# Fitting an antibody to a HigB toxin

The surface this antibody covers on its target, a HigB family toxin from a Pasteurellaceae type II toxin-antitoxin system, combines helices bearing acidic and hydrophobic side chains with neighbouring loops and strands. Whether each change helps or harms binding is a computed prediction, as is every structure, and none has been checked by measurement.

Target sequence: MIILGKNKLYAYVKKHPNAKSSIEDWIAIMETVQFKKPQDIKDCFRSVDFLAKNHCIFNISGNNHRLFVKVVYVAGNMIVRWIGTHSEYDKVDFNKLIDKGESNETIN

Starting antibody Fv: VH: EVQLVESGGGLVQPGGSLRLSCAASGFSLSDDSTHWVRQAPGKGLEWVARIYPSDGSTRYADSVKGRFTISADTSKNTAYLQMNSLRAEDTAVYYCARRNPNKDFRTSPFEYWGQGTLVTVSS VL: DIQMTQSPSSLSASVGDRVTITCRASQDLGVFSARSLAWYQQKPGKAPKLLIYWARLLQSGVPSRFSGSGSGTDFTLTISSLQPEDFATYYCQQEYNGLWTFGQGTKVEIK

Residues are numbered sequentially along each chain, not by an antibody scheme. At the start, heavy-chain CDR-H3 runs along target Lys42 to Arg46 and reaches target Ile60 to Gly62, while the light chain covers the helical face around target Ile29 and Cys44. Each mutant is made from, and compared with, the best design so far, called the template.

## CDR-H3 and its neighbours

What happens with heavy-chain F105S / light-chain F32I?

Prediction: The mutant underperforms badly in silico. Heavy-chain Phe105 rests on target Ile29 and Phe45, and light-chain Phe32 covers target Val33, Phe35, Asp40 and Cys44. Without both rings the antibody cannot be placed reliably, perhaps because too much hydrophobic packing is lost.

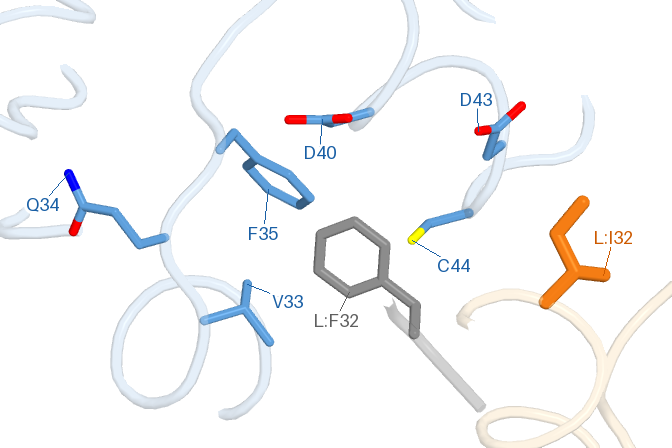
Light-chain F32I is laid onto the template's pose near target Val33, Phe35 and Cys44, with the old side chain gray, the new one orange and target residues blue. The close-ups each come from a single predicted structure, whose polar contacts are dashed; only those that persist from model to model count as bonds in the text.

How does heavy-chain D32E/D104V fare?

Prediction: It underperforms by a wide margin, with no dependable binding mode. Heavy-chain Asp32 forms a salt bridge with target Arg46, and heavy-chain Asp104 hydrogen-bonds to the backbone of target Ser61 and Gly62. Glutamate keeps the charge but alters the reach, while valine's side chain cannot accept hydrogen bonds. Either could matter.

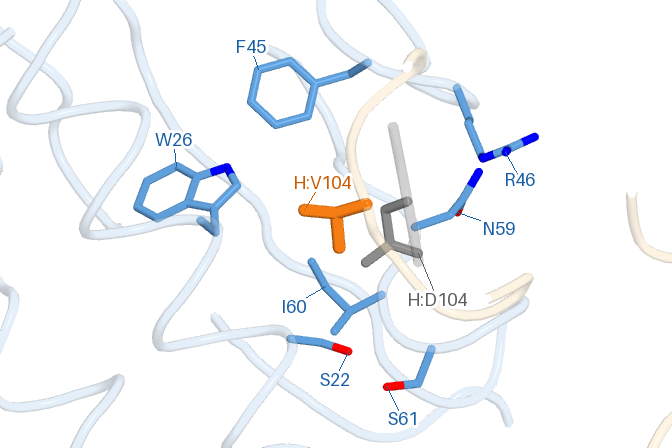
Heavy-chain D104V is shown with target Arg46, Ile60 and Ser61.

What about heavy-chain R106Q / light-chain W54F?

Prediction: This pair greatly underperforms, and its placement is uncertain. In the template, heavy-chain Arg106 bonds to the backbone of target Lys42 and lies along target Asp43 to Phe45. Light-chain Trp54 spans target Ile29 and Cys44. The smaller replacements may cover these surfaces poorly.

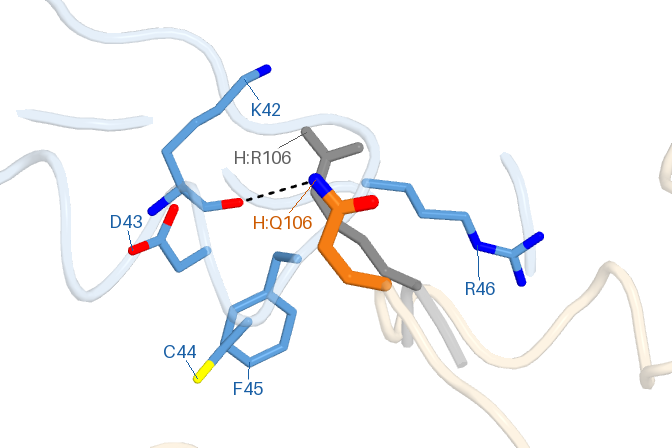
Heavy-chain R106Q appears beside target Lys42 to Arg46.

Where does heavy-chain N102T/K103L lead?

Prediction: The mutant severely underperforms in silico. Heavy-chain Asn102 touches target Ser61, and heavy-chain Lys103 bonds through its backbone to target Arg46. Leucine could in principle keep that bond, so the contacts do not readily explain why no convincing complex emerges.

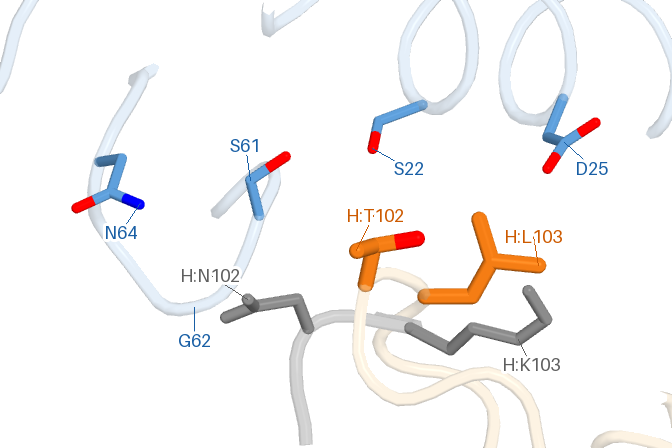
Heavy-chain N102T/K103L is drawn with target Ser22, Ser61 and Gly62.

## Around target Asp43 and Cys44

What follows from heavy-chain R106Y / light-chain F32K?

Prediction: The mutant outperforms in silico and becomes the template. Heavy-chain Tyr106 gives up the bond to target Lys42 but keeps the backbone pairing with target Cys44, and packs along target Asp43 to Arg46. Light-chain Lys32 lies against target Asp43, a plausible charge match, while light-chain Val31 takes over the patch at target Val33, Phe35 and Asp40.

Target Arg46 loses its salt bridge with heavy-chain Asp32, but also escapes the like charge of heavy-chain Arg99. Heavy-chain Asn102 leaves target Ser61. Neither edit can be credited alone.

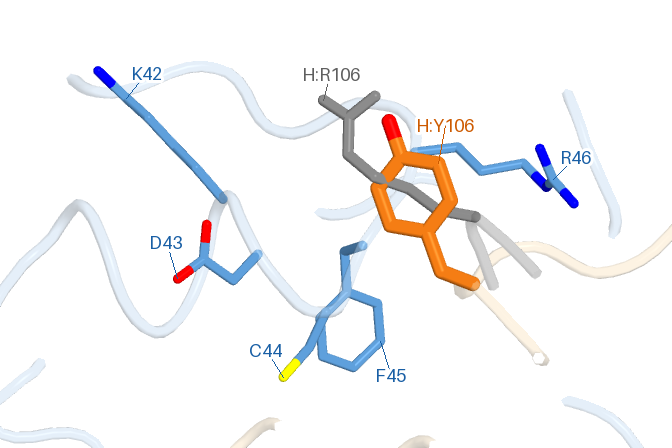
Heavy-chain R106Y is shown along target Lys42 to Arg46.

How does heavy-chain F105K/Y106M compare?

Prediction: It underperforms sharply and finds no trustworthy pose. Heavy-chain Phe105 sits against target Asp25, Ile29 and Phe45, a largely hydrophobic site where lysine's charge may be costly to bury. Methionine also removes the flat ring beside target Asp43 to Arg46.

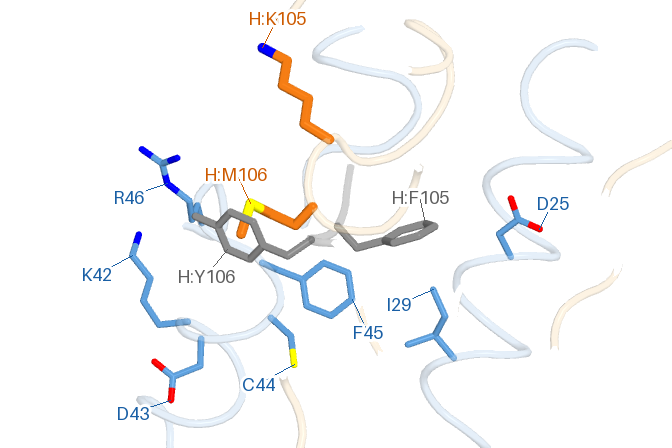
Heavy-chain F105K/Y106M appears with target Asp25, Ile29, Cys44 and Phe45.

## The target's Ser61 loop and the light-chain rim

What does heavy-chain P101I/D104E do?

Prediction: It roughly matches the template and is not kept. Heavy-chain Glu104 preserves the bonds to the backbone of target Arg46 and Gly62, suggesting that a longer acid fits. Heavy-chain Ile101, like the proline, only grazes target Arg46.

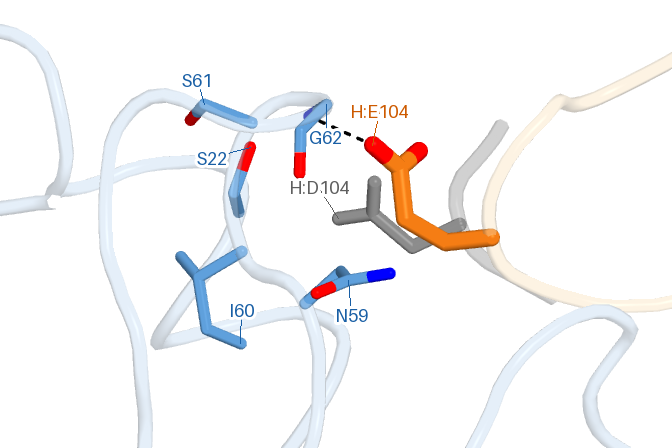
Heavy-chain D104E is drawn beside target Ile60, Ser61 and Gly62.

And heavy-chain S57D / light-chain K32Y?

Prediction: In silico, this mutant strongly underperforms. Light-chain Tyr32 adds a hydrogen bond to target Asp43 but lacks lysine's charge, and heavy-chain position 57 makes no lasting contact before or after. The pose shifts. A more negative antibody may suit this acidic patch less well.

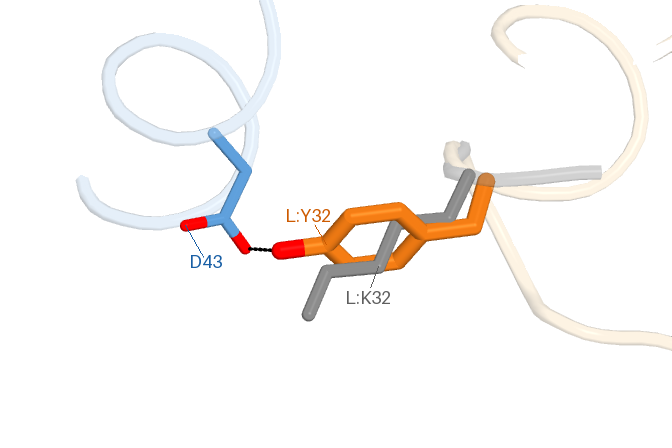
Light-chain K32Y is shown with target Asp43.

What comes of light-chain R35Q/R56K?

Prediction: It underperforms heavily, leaving the docking unresolved. Light-chain Arg35 hydrogen-bonds to the backbone of target Asp43, and light-chain Arg56 bonds to and rests on target Thr32. Glutamine and lysine may lack the reach or bonding geometry of arginine.

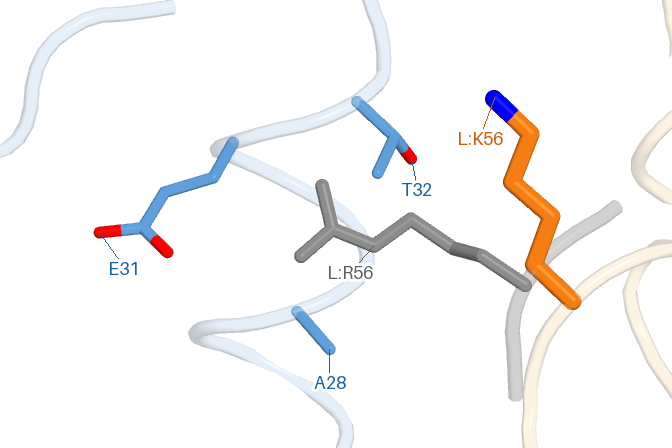
Light-chain R56K appears near target Ala28, Glu31 and Thr32.

## The CDR-H3 tip and the target's Asp25 helix

What is the effect of heavy-chain D104W/F105Y?

Prediction: The pair outperforms in silico, and both edits enter the template. Heavy-chain Trp104 trades aspartate's hydrogen bonds for packing against target Ser22, Trp26, Phe45, Ile60 and Ser61. Heavy-chain Tyr105 keeps phenylalanine's contacts and adds a hydrogen bond to target Asp25, as its hydroxyl allows. Either change could supply the gain.

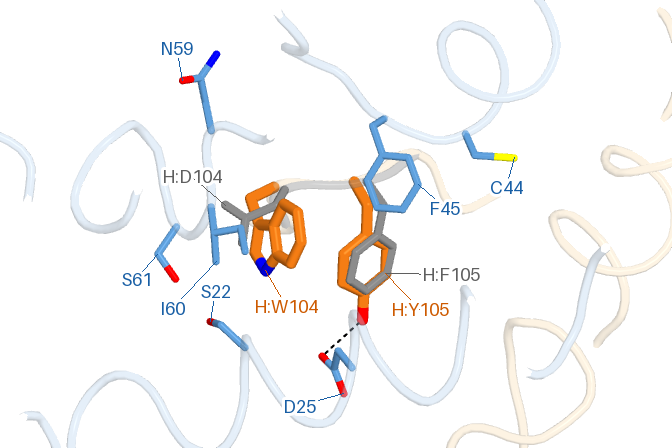
Heavy-chain D104W/F105Y is shown with target Ser22, Asp25, Phe45 and Ile60.

How does heavy-chain Y106R / light-chain R56S turn out?

Prediction: The mutant underperforms by a large margin. Heavy-chain Arg106 covers the same target residues as tyrosine and adds bonds to the backbone of target Lys42 and Phe45. Light-chain Ser56 replaces packing against target Thr32 with a hydrogen bond. These contacts do not explain the loss.

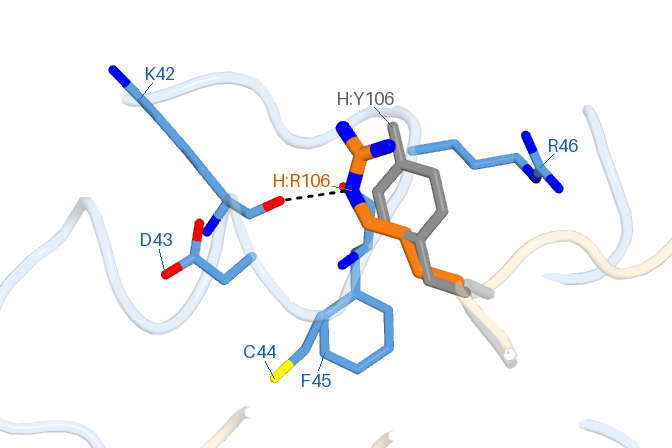
Heavy-chain Y106R is drawn along target Lys42 to Arg46.

What about heavy-chain Y106S / light-chain R56Y?

Prediction: It greatly underperforms in silico, with no reliable placement. Serine is probably too small to replace tyrosine along target Asp43 to Arg46, and a rigid ring may fit poorly where light-chain Arg56 meets target Thr32.

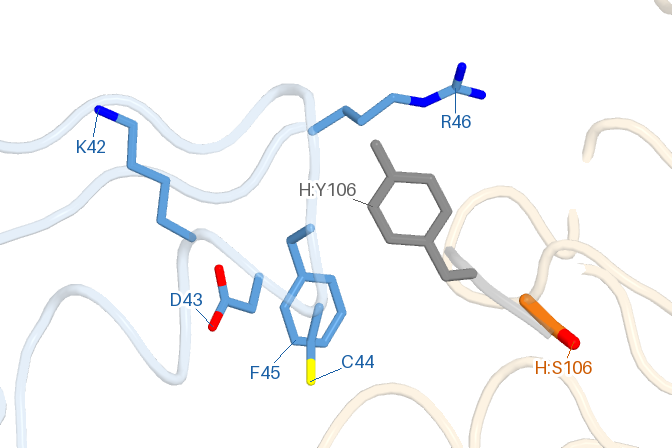
Heavy-chain Y106S appears beside target Lys42 to Arg46.

What happens with heavy-chain W104D / light-chain Y53R?

Prediction: This mutant outperforms the template in silico and replaces it. Heavy-chain Asp104 recovers its bonds to the backbone of target Arg46, Ser61 and Gly62. In the framework, light-chain Arg53 forms a salt bridge with target Asp25, which the tyrosine only brushes. That new charge pair may contribute, so the result does not establish that aspartate beats tryptophan.

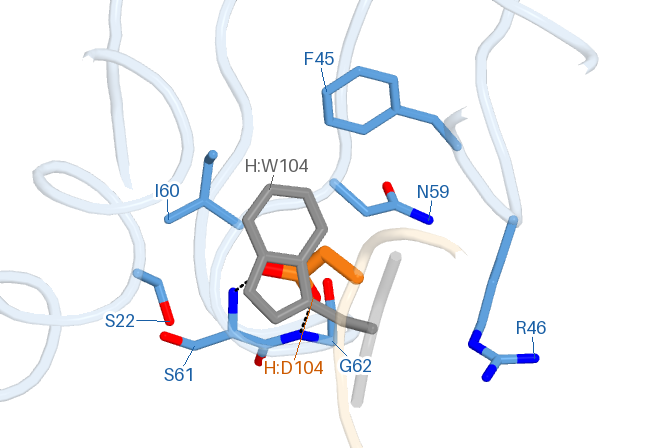
Heavy-chain W104D is shown with target Arg46, Ile60, Ser61 and Gly62.

## The flanks of target Asp43 to Arg46

Where does heavy-chain R99Q / light-chain R35A lead?

Prediction: It underperforms severely. Heavy-chain position 99 has no steady contact with either side chain. Light-chain Ala35 loses the bond to the backbone of target Asp43 and merely skims target Ile29, Thr32 and Val33. That loss is a plausible cause, though the heavy-chain edit could act indirectly.

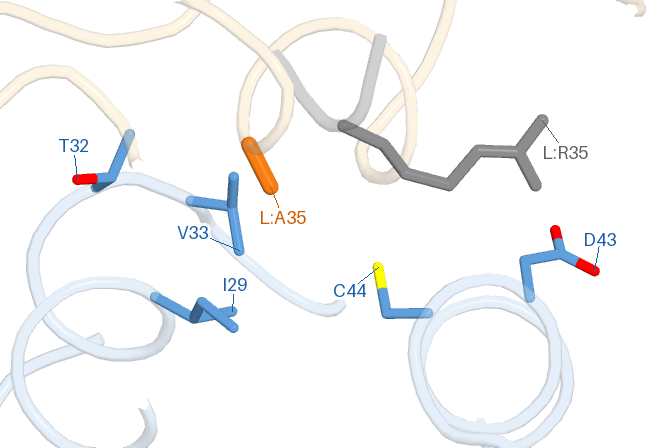
Light-chain R35A is drawn with target Ile29, Thr32, Val33 and Asp43.

How does heavy-chain Y52K/P101L fare?

Prediction: It outperforms in silico, and both edits are carried forward. Heavy-chain position 52 still has no stable contact, and heavy-chain Leu101 only grazes target Arg46. Nearby, the backbone bond to target Arg46 passes from heavy-chain Lys103 to Asn102, and heavy-chain Lys103 meets target Gly62. The preceding mutant shows the same rearrangement, so the gain remains unexplained.

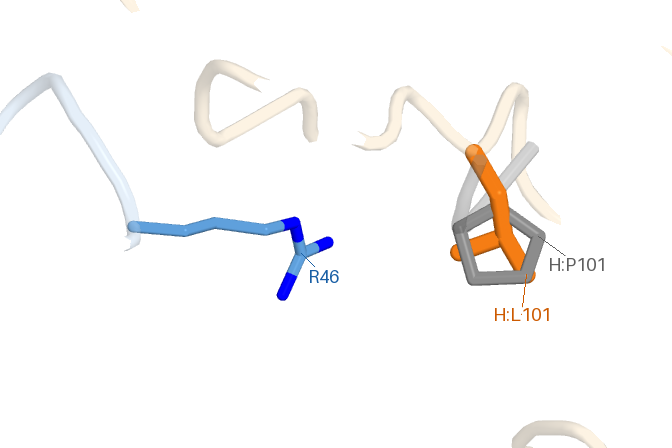
Heavy-chain P101L appears near target Arg46.

What does heavy-chain Y106I / light-chain R56S do?

Prediction: It performs about level with the template, which stays. Heavy-chain Ile106 narrows its packing to target Cys44 but keeps the backbone pairing, and light-chain Arg35 also settles against that cysteine. Light-chain Ser56 bonds to target Thr32 instead of the backbone of target Glu31. Its tolerance here hints that heavy-chain Y106R drives the earlier loss, although the templates differ.

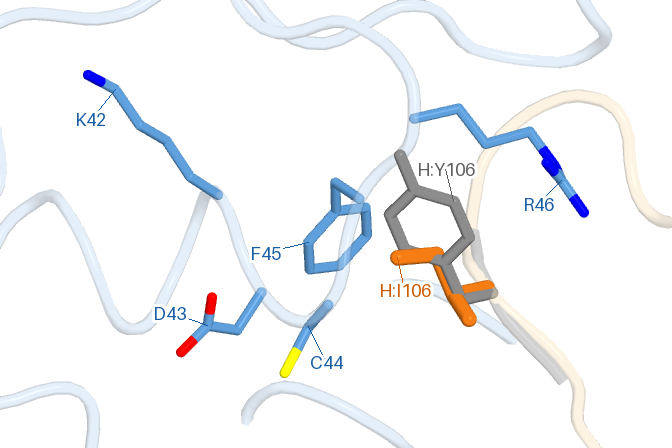
Heavy-chain Y106I is shown beside target Lys42 to Arg46.

What follows from heavy-chain L101E/D104L?

Prediction: The mutant underperforms in silico and is set aside. Heavy-chain Leu104 packs against target Ser22, Phe45 and Ile60 and still pairs with the backbone of target Arg46, but loses the bonds to target Ser61 and Gly62. Its packing, less extensive than tryptophan's, may not repay that loss. Heavy-chain Glu101 finds no steady partner, and heavy-chain Lys103 leaves target Gly62.

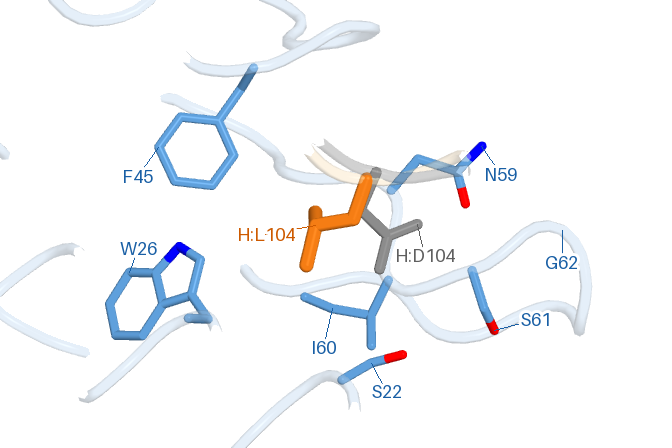
Heavy-chain D104L is drawn with target Ser22, Phe45, Ile60 and Gly62.

## The whole interface

The best design carries heavy-chain Y52K/P101L/F105Y/R106Y and light-chain F32K/Y53R. It far outperforms the start in silico, with a confidently modelled interface.

Final sequence: VH: EVQLVESGGGLVQPGGSLRLSCAASGFSLSDDSTHWVRQAPGKGLEWVARIKPSDGSTRYADSVKGRFTISADTSKNTAYLQMNSLRAEDTAVYYCARRNLNKDYYTSPFEYWGQGTLVTVSS VL: DIQMTQSPSSLSASVGDRVTITCRASQDLGVKSARSLAWYQQKPGKAPKLLIRWARLLQSGVPSRFSGSGSGTDFTLTISSLQPEDFATYYCQQEYNGLWTFGQGTKVEIK

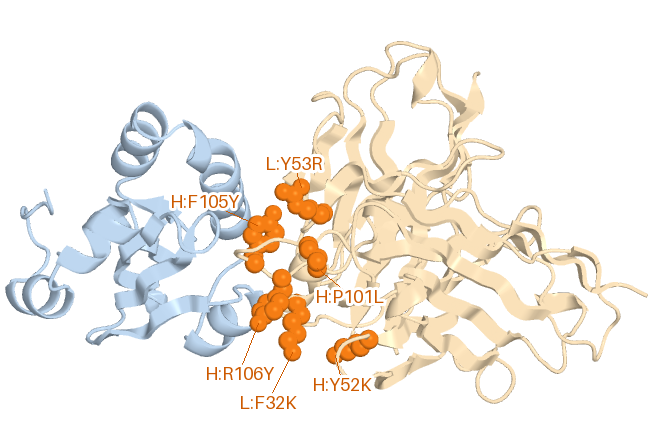
The whole final complex shows the target in pale blue and the antibody in pale orange, with side chains that differ from the start as orange spheres.

Because the edits come in pairs, preferences at single positions are inferences. The predictions favor an interface centred on heavy-chain positions 104 to 106. Position 104 suits an acid that bonds to the backbone around target Gly62, or possibly a broadly packing tryptophan. Position 105 suits an aromatic ring over target Ile29 and Phe45, with tyrosine also bonding to target Asp25. Position 106 suits tyrosine, or isoleucine, with its backbone paired to target Cys44.

On the light chain, the predictions favor hydrophobic Val31, Trp54 and Leu57 against the target's helical face. Around them sit basic side chains: light-chain Lys32 and Arg35 at target Asp43, and light-chain Arg53 at target Asp25.

They disfavor mutants that remove the ring at heavy-chain 105, put valine or leucine at heavy-chain 104, place serine or a long flexible side chain at heavy-chain 106, or give up light-chain Lys32 or Arg35. Extra hydrogen bonds alone are no assurance of stronger predicted binding.